# A nanobody against a betaproteobacterial zinc-binding protein

The target was a zinc-binding protein from Betaproteobacteria, possibly a single domain of it. Its site comprised a long helix, a neighbouring strand, a short helical turn and nearby loops. All structures and binding outcomes here came from computation, and none was measured.

Target sequence: MRSRSLPLVYACSGCSSVAQAANHLAVKLDREGKAEMSCISGVGGGVRSLVKTARSGRPVLALDGCALACVKACLANAGVQPDIHLVLNQLGARKRYQADCSEAELAVADAVVTEAAEALQRKIGRAAGADVLVDS

Starting nanobody (VHH): EVQLVESGGGLVQPGRSLTLSCAASGFTFDNIFTGWYRQAPGKQRELVAAIAKSRIVYIDSVRGRFTISRDNAKNSIYLQMNSLRPEDTALYYCARFGINVDEGFIELYWGQGTQVTVSS

Here is the predicted structure of the unmutated complex.
């Protein structure tokens, strides 16, 4: 799939239900060609090539599980502000340990996350496809 | 400006029904999500039912008893609540989640809530 023309997605990787949902949805976006998932732990660890990707100017979707917002914090330390930041707990998904989000919670998060990625794709498409009107 | 106004709450006996309404006014955002949430005293706000793009979802505790619907002509959504139980007692909120990529923001809009109390 065309990764350079896609928004970037970064996801929380903690053990809670909402962190695992965030990671799962980021992987799903990547597999479906709606975003390119890049490595948040590399950004947080200061890995040069991964920080460079995060700072590339491509639109960024950040998926956090809860209000601790670790993904946003890692990006901020690298000088990156996400274009869209979603906190799955704030979408009604309960934070649980040793359990997953419910099917209903995941379906809501999936719909919102997917629309966010598609909105960023449309923004890329409009910028790339803008034409100057030619007077006749 | 976007406003969400809930109505239809009240005090009812177990086993009875209520219909909640949420009227939206202002301009329309991208219509990706609208839904009902509830918050009982001392608990976190929880999802009840939602229309997410083309998919309708319910939490397990209300499936088969509650029905969410939308009337686009009235710019409204509804929650039909049948076979009400004391555990359904909560403040019910209408929510709308909009993404405006051109202006670079995401907004979640909430109504003020309508109280549903189910007791003998």
């Amino acid at each position: 799939m065309r990764s350079r023309s896609l928004p970037l997605v970064y996801a929380c990787s903690g053990c809670s239900s909402v962190a695992q949902a965030a990671n799962h949805l980021a992987v799903k976006l990547d597999r479906e060609g709606k975003a390119e998932m890049s490595c948040i732990s590399g950004v947080g660890g200061g890995v040069r090539s991964l920080v460079k990707t995060a700072r590339s100017g491509r639109p960024v979707l950040a998926l956090d599980g809860c209000a601790l917002a670790c993904v946003k914090a890692c990006l901020a330390n690298a000088g990156v502000q996400p274009d869209i930041h979603l906190v799955l707990n704030q979408l009604g998904a309960r934070k649980r340990y040793q359990a997953d989000c419910s099917e209903a919670e995941l379906a809501v998060a999936d719909a919102v996350v997917t629309e966010a990625a598609e909105a960023l794709q449309r923004k890329i498409g409009r910028a790339a496809g803008a034409d100057v009107l030619v007077d006749s | 400006e976007v406003q969400l106004v809930e109505s239809g709450g009240g005090l009812v006996q177990p086993g009875r029904s209520l219909t909640l309404s949420c009227a939206a006014s202002g301009f329309t955002f991208d219509n990706i999500f609208t839904g009902w949430y509830r918050q009982a005293p001392g608990k976190q706000r929880e999802l009840v039912a939602a229309i997410a793009k083309s998919r309708i979802v319910y939490i397990d505790s209300v499936r088969g008893r509650f029905t969410i619907s939308r009337d686009n002509a009235k710019n409204s959504i509804y929650l039909q609540m049948n076979s009400l139980r004391p555990e359904d007692t909560a403040l019910y909120y209408c929510a709308r989640f909009g993404i405006n990529v051109d202006e670079g923001f995401i907004e979640l809009y909430w109504g003020q809530g309508t109280q549903v109390t189910v007791s003998s």

Numbering is sequential along each chain and follows no antibody scheme. Each variant was made by editing the running best binder and was compared with it. Edits were carried forward only where stated.

## CDR2 and CDR3 along the long helix

The first variant was Val57Trp/Tyr58Met, in CDR2. Val57 had rested on target Ala104 and Ala107, while Tyr58 grazed Ala104. The pair was predicted to impair binding. Trp57 only brushed target Glu105 and Val108, Met58 made no lasting contact, and binder Val101 left target Ala119. The indole may have been too bulky to lie against the alanines.

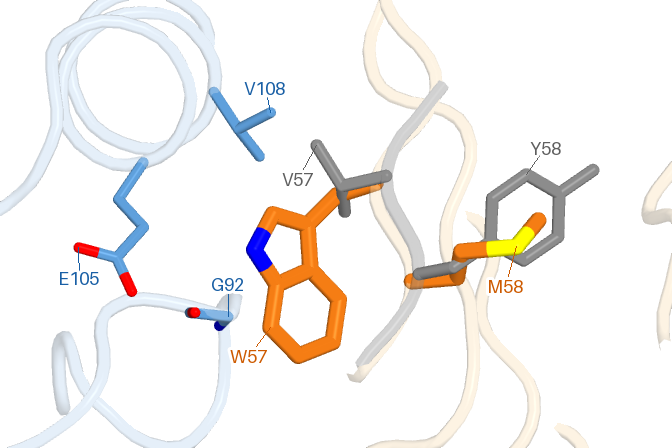
Val57Trp/Tyr58Met near target Glu105 and Val108, with the old binder laid onto the new pose, old side chains gray, new ones orange and target residues blue. In every panel, a dashed line is a polar contact in that particular model; only those that persist from model to model count as bonds in the text.

Phe97Trp/Ile99Asn changed CDR3, where Phe97 had lain against target Leu86, Leu91 and Val112, and Ile99 against Glu115 and Ala116. It was predicted to be tolerated, with no clear gain. Trp97 kept the same partners and Asn99 hydrogen-bonded to Glu115, but binder Ile106 lost target Leu86. Gains and losses may have cancelled.

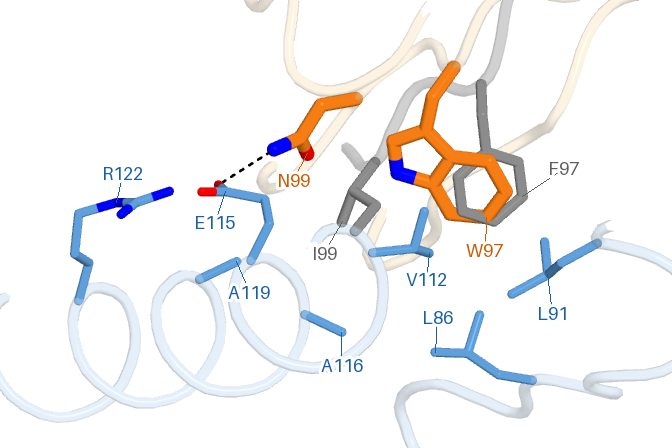
Phe97Trp/Ile99Asn with target Leu86, Leu91, Val112, Glu115 and Ala116.

In Tyr58Arg/Asp102Thr, the tyrosine had skimmed target Ala104, and the CDR3 aspartate had formed a salt bridge with target Arg126. The edits were predicted to be damaging. Arg58 stayed peripheral and Thr102 found no partner, so the bridge was apparently lost with little in return.

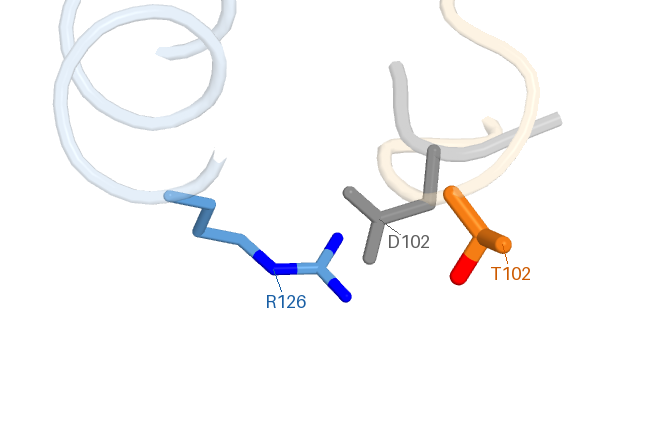
Asp102Thr with target Arg126.

Ile99Arg/Val101Ala replaced the CDR3 residues covering target Glu115 and Ala116, and Ala119 and Lys123, respectively. It was predicted to impair binding. Arg99 paired with Glu115 but approached the like-charged target Arg122, Ala101 lost contact, and the binder shifted. A salt bridge probably could not repay the lost nonpolar packing.

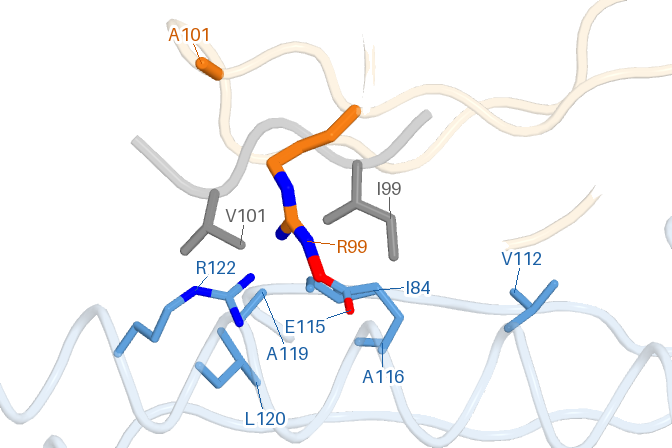
Ile99Arg/Val101Ala with target Glu115, Ala116, Ala119 and Arg122.

## CDR1 and its neighbours at the helix face

Phe33Ser/Asp102Ser removed a CDR1 ring that sat on target Val108, along with the aspartate paired with target Arg126. This variant was predicted to improve binding and became the running best. Ser33 scarcely reached Val108 and Ser102 had no stable contact, but binder Ile32 settled on target Ala111 and Val112, and framework Leu47 reached target Glu105. Removing the ring may have let its neighbours approach the helix, although neither edit was tested alone.

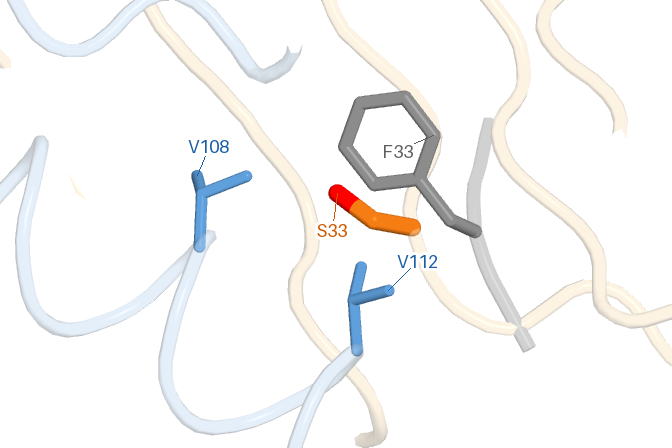
Phe33Ser with target Val108 and Val112.

Ile32Ala/Val57Ala shortened Ile32, then on target Ala111, Val112 and Glu115, and Val57, on target Ala104. The combination was predicted to be damaging. Ala32 lost contact, while Ala57 met target Glu103 and Ala104. The framework traded a salt bridge to target Arg94 for one to Glu103, and binder Gly104 gained a backbone hydrogen bond with target His85. Reduced nonpolar bulk may have outweighed the gains.

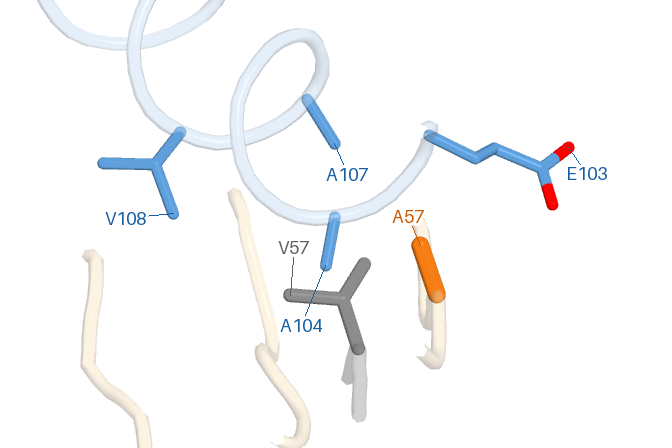
Val57Ala with target Glu103, Ala104, Ala107 and Val108.

Ala52Glu/Phe97Tyr altered two binder residues that shared target Val108, with Phe97 also touching Leu91. It was predicted to impair binding severely. Glu52 lay on target Ala111 and Tyr97 on Leu91, Val108 and Val112, while binder Ile32 lost its helix contacts. A carboxylate and a hydroxyl were probably costly to bury against this nonpolar surface.

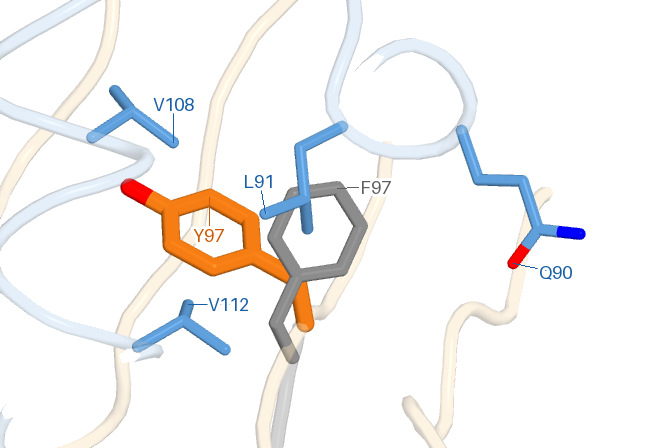
Phe97Tyr with target Gln90, Leu91, Val108 and Val112.

Tyr58Trp/Ile59Leu changed two CDR2 residues that had only grazed target Ala104. The edits were predicted to be tolerated, leaving the running best unchanged. Trp58 still grazed Ala104 and Leu59 made no consistent contact, suggesting that both lay too near the rim to matter much.

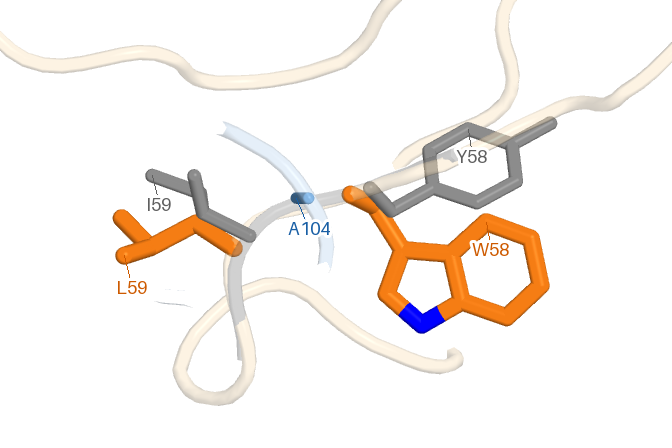
Tyr58Trp/Ile59Leu with target Ala104.

Ile32Ala/Phe105Arg trimmed the isoleucine on target Ala111, Val112 and Glu115 and replaced a CDR3 ring that had no regular partner. The pair was predicted to be advantageous and was carried forward. Ala32 lost contact, Arg105 lightly touched target His85 and Leu86, and binder Gly104 bonded to the His85 backbone. Arginine may have suited an exposed position better than phenylalanine. However, Ala32 and the same backbone bond had also appeared in the damaging Ile32Ala/Val57Ala, so the contacts did not fully explain the gain.

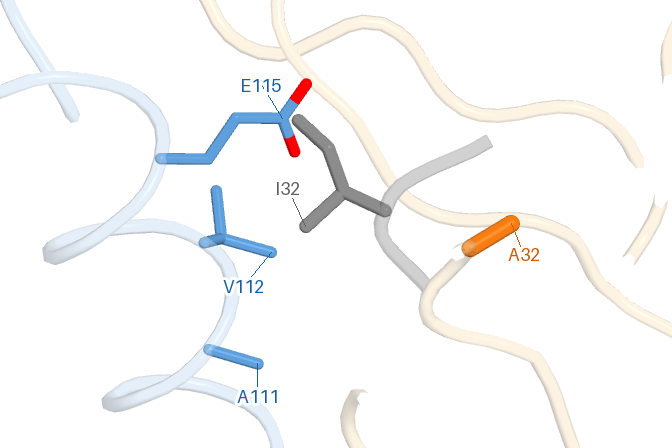
Ile32Ala with target Ala111, Val112 and Glu115.

## CDR3 between strand and helix, and the charged edge of CDR2

Before Lys53Arg/Ile99Val, Lys53 had touched target Ala111 and paired with Glu118, while Ile99 lay among target Leu86, Val112, Glu115 and Ala116. The variant was predicted to improve binding, and both edits were kept. Arg53 retained the lysine's contacts and added target Thr114, despite nearing the positive target Lys34. Val99 exchanged Leu86 for target Ile84 and hydrogen-bonded through its backbone to Glu115. The smaller valine may have seated the loop closer while arginine covered more helix, but their contributions were not separated.

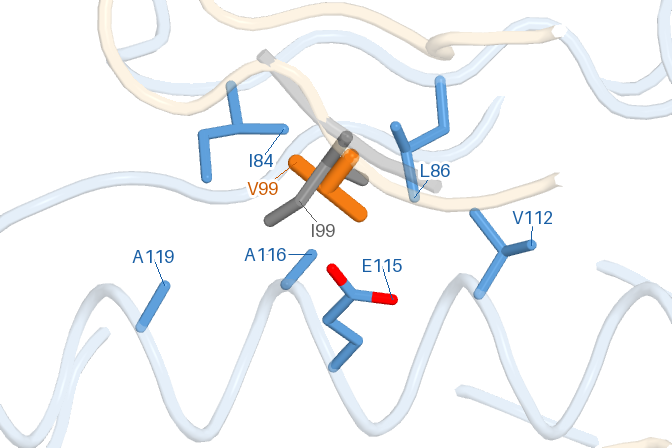
Ile99Val with target Ile84, Leu86, Val112, Glu115 and Ala116.

Gly98Arg/Arg105Leu edited two lightly engaged CDR3 residues, Gly98 near target Val112 and Glu115, and Arg105 along target Ile84 to Leu86. It was predicted to be highly damaging. Arg98 found no partner and Leu105 merely brushed His85. Binder Val99 lost its backbone bond and its packing against Ile84 and Val112, suggesting a distorted loop, perhaps because position 98 needed glycine's flexibility.

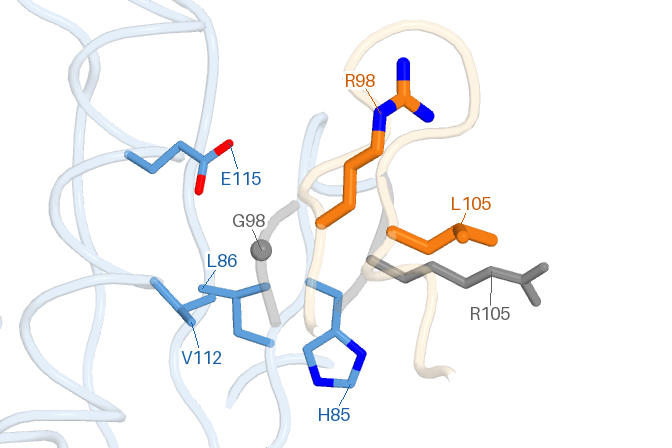
Gly98Arg/Arg105Leu with target His85, Leu86, Val112 and Glu115.

For Phe97His/Val101Leu, the old residues had covered target Val108 and Val112, and target Ala119, respectively. These edits were predicted to impair binding. His97 touched target Leu91 and Val108 but no longer Val112, Leu101 stayed on Ala119, and binder Val99 lost its backbone bond. The smaller, more polar ring probably matched the patch less well, though the leucine may have contributed.

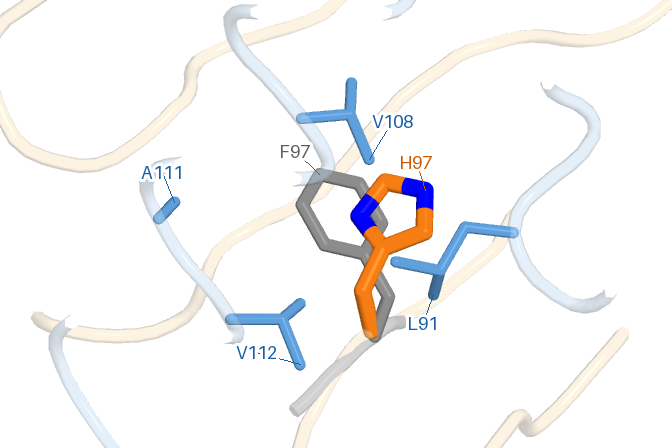
Phe97His with target Leu91, Val108, Ala111 and Val112.

Tyr58Trp/Ile106Thr combined an edit beside target Ala104 with one at Ile106, which had nestled against target Leu86, Val87 and Leu91. It was predicted to be damaging. Trp58 remained marginal. Thr106 hydrogen-bonded to target Gln90 and kept Leu91, but gave up the strand. Since Trp58 had been tolerated in another pairing, lost packing at 106 was the likelier cause.

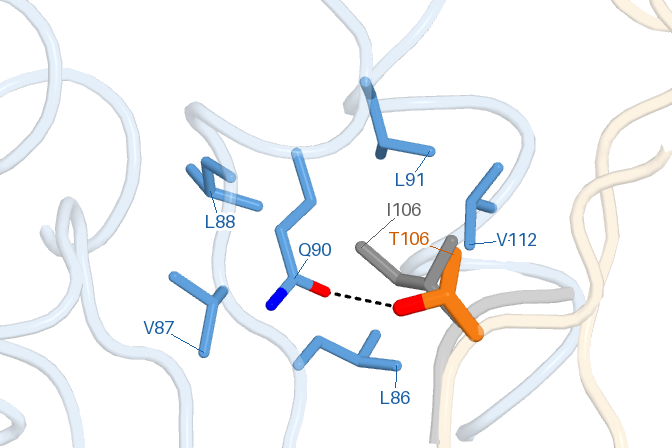
Ile106Thr with target Leu86, Val87, Gln90 and Leu91.

Val101Ser/Ile106Leu changed the valine on target Ala119 and the isoleucine on target Leu86, Val87 and Leu91. Together they were predicted to impair binding. Ser101 made only faint contact with target Ile84 and Ala119, and Leu106 lay on Gln90 and Leu91, away from the strand. Both the nonpolar cover at 101 and isoleucine's branching may have mattered.

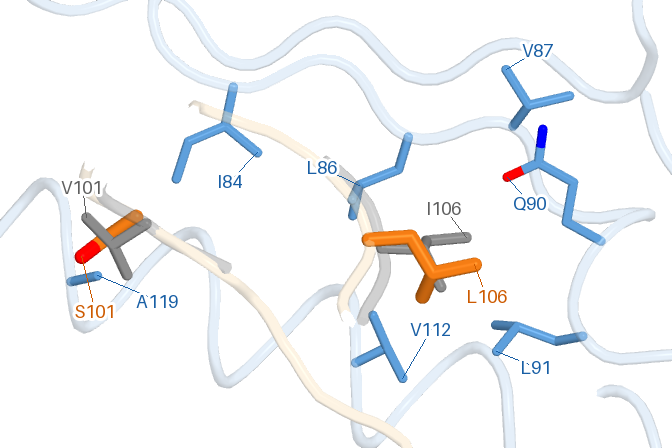
Val101Ser/Ile106Leu with target Ile84, Leu86, Gln90, Leu91 and Ala119.

Arg53Thr/Val99Tyr replaced the arginine spanning target Ala111, Thr114 and Glu118, and the valine between target Ile84 and the long helix. The variant was predicted to impair binding greatly. Thr53 hardly reached Ala111 and made no salt bridge. Tyr99 kept its backbone bond and touched target Ile84, Leu86 and Ala116, but binder Gly104 lost its bond to target His85. The missing charge and a ring crowding CDR3 were both plausible causes.

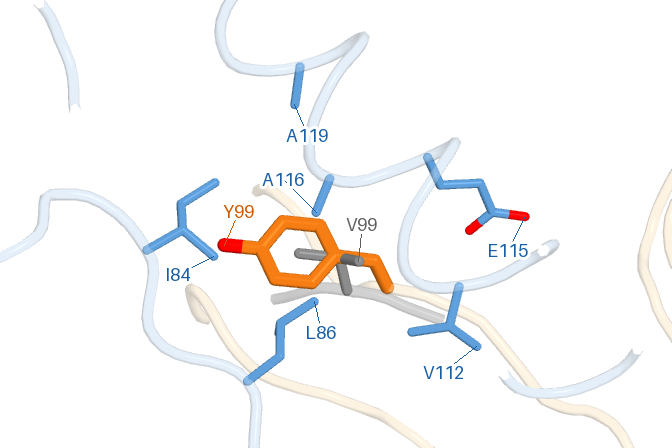
Val99Tyr with target Ile84, Leu86, Glu115 and Ala116.

In Val99Ile/Ile106Met, the valine had touched target Ile84, Val112, Glu115 and Ala116, and the isoleucine Leu86, Val87 and Leu91. The pair was predicted to be severely damaging. Ile99 lost Ile84 and the backbone bond, Met106 swapped Val87 for target Gln90, and binder Val101 left target Ala119. Earlier running bests had carried Ile99, so the size of the loss may have reflected Met106 or the combination.

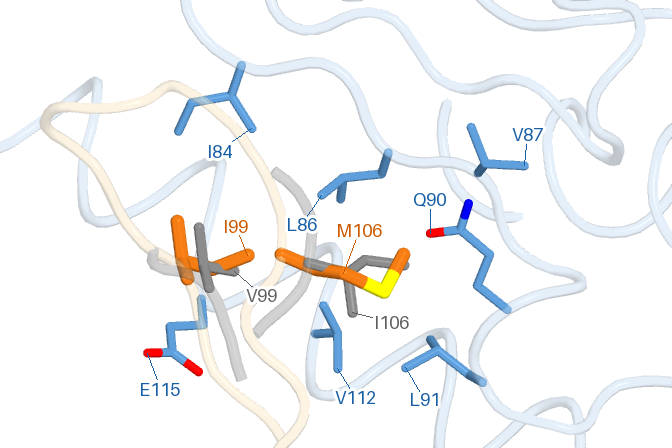
Val99Ile/Ile106Met with target Ile84, Leu86, Val87, Gln90 and Glu115.

Arg55Leu/Gly104Tyr edited a CDR2 arginine paired with target Glu103 and the glycine bonded to the backbone of target His85. It was predicted to impair binding sharply. Leu55 only skimmed target Ala107. Tyr104 left the strand for target Ala119, Lys123 and Arg126, while binder Phe97 and Val99 lost some packing. The new contacts probably displaced CDR3, on top of the lost salt bridge.

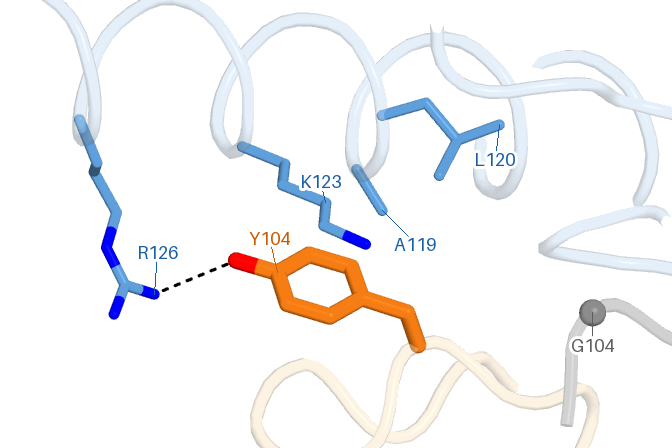
Gly104Tyr with target Ala119, Lys123 and Arg126, the old binder laid onto the new pose.

Phe97Lys/Arg105Val replaced the ring on target Val108 and Val112 and the arginine lying loosely along the strand. The edits were predicted to be damaging. Val105 stayed loosely engaged. Lys97 lay against target Leu91 and bonded to its backbone, while framework Tyr37 lost its own bond there. Swapping one hydrogen bond for another likely did little to offset uncovering the valines.

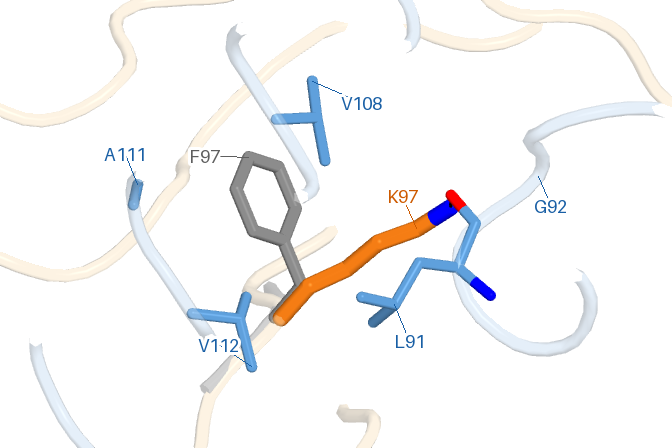
Phe97Lys with target Leu91, Gly92, Val108 and Val112.

## The whole interface

The overall best design carried Ile32Ala/Phe33Ser/Lys53Arg/Ile99Val/Asp102Ser/Phe105Arg. It was predicted to bind far better than the start, with a confidently modelled interface.

Final sequence: EVQLVESGGGLVQPGRSLTLSCAASGFTFDNASTGWYRQAPGKQRELVAAIARSRIVYIDSVRGRFTISRDNAKNSIYLQMNSLRPEDTALYYCARFGVNVSEGRIELYWGQGTQVTVSS

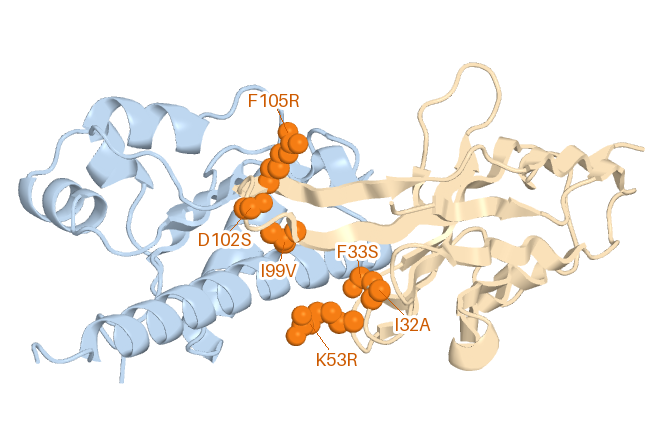
The whole final complex, with the target pale blue, the binder pale orange and side chains that differ from the start as orange spheres.

The predictions favored a closely fitted, nonpolar CDR3: Phe97 on target Val108 and Val112, compact Val99 between strand and helix, Val101 on target Ala119, and β-branched Ile106 on target Leu86, Val87 and Leu91. The binder's backbone added hydrogen bonds from Val99 to target Glu115 and from Gly104 to target His85.

Around this core, they favored nonpolar binder Leu47, Ala52 and Val57 on the helix, Tyr37 bonded to the target's Leu91 backbone, and positive Arg53 and Arg55 opposite target Glu118 and Glu103. Small residues at binder positions 32, 33 and 102 and arginine at 105 accompanied the gains while making little contact.

Every variant carried two edits, so rules for single positions remained inferences. On that footing, the predictions argued against replacing binder Gly98 or Gly104 with bulky residues, putting charge at 52, 97 or 99, reshaping Ile106, or giving up the CDR2 salt bridges.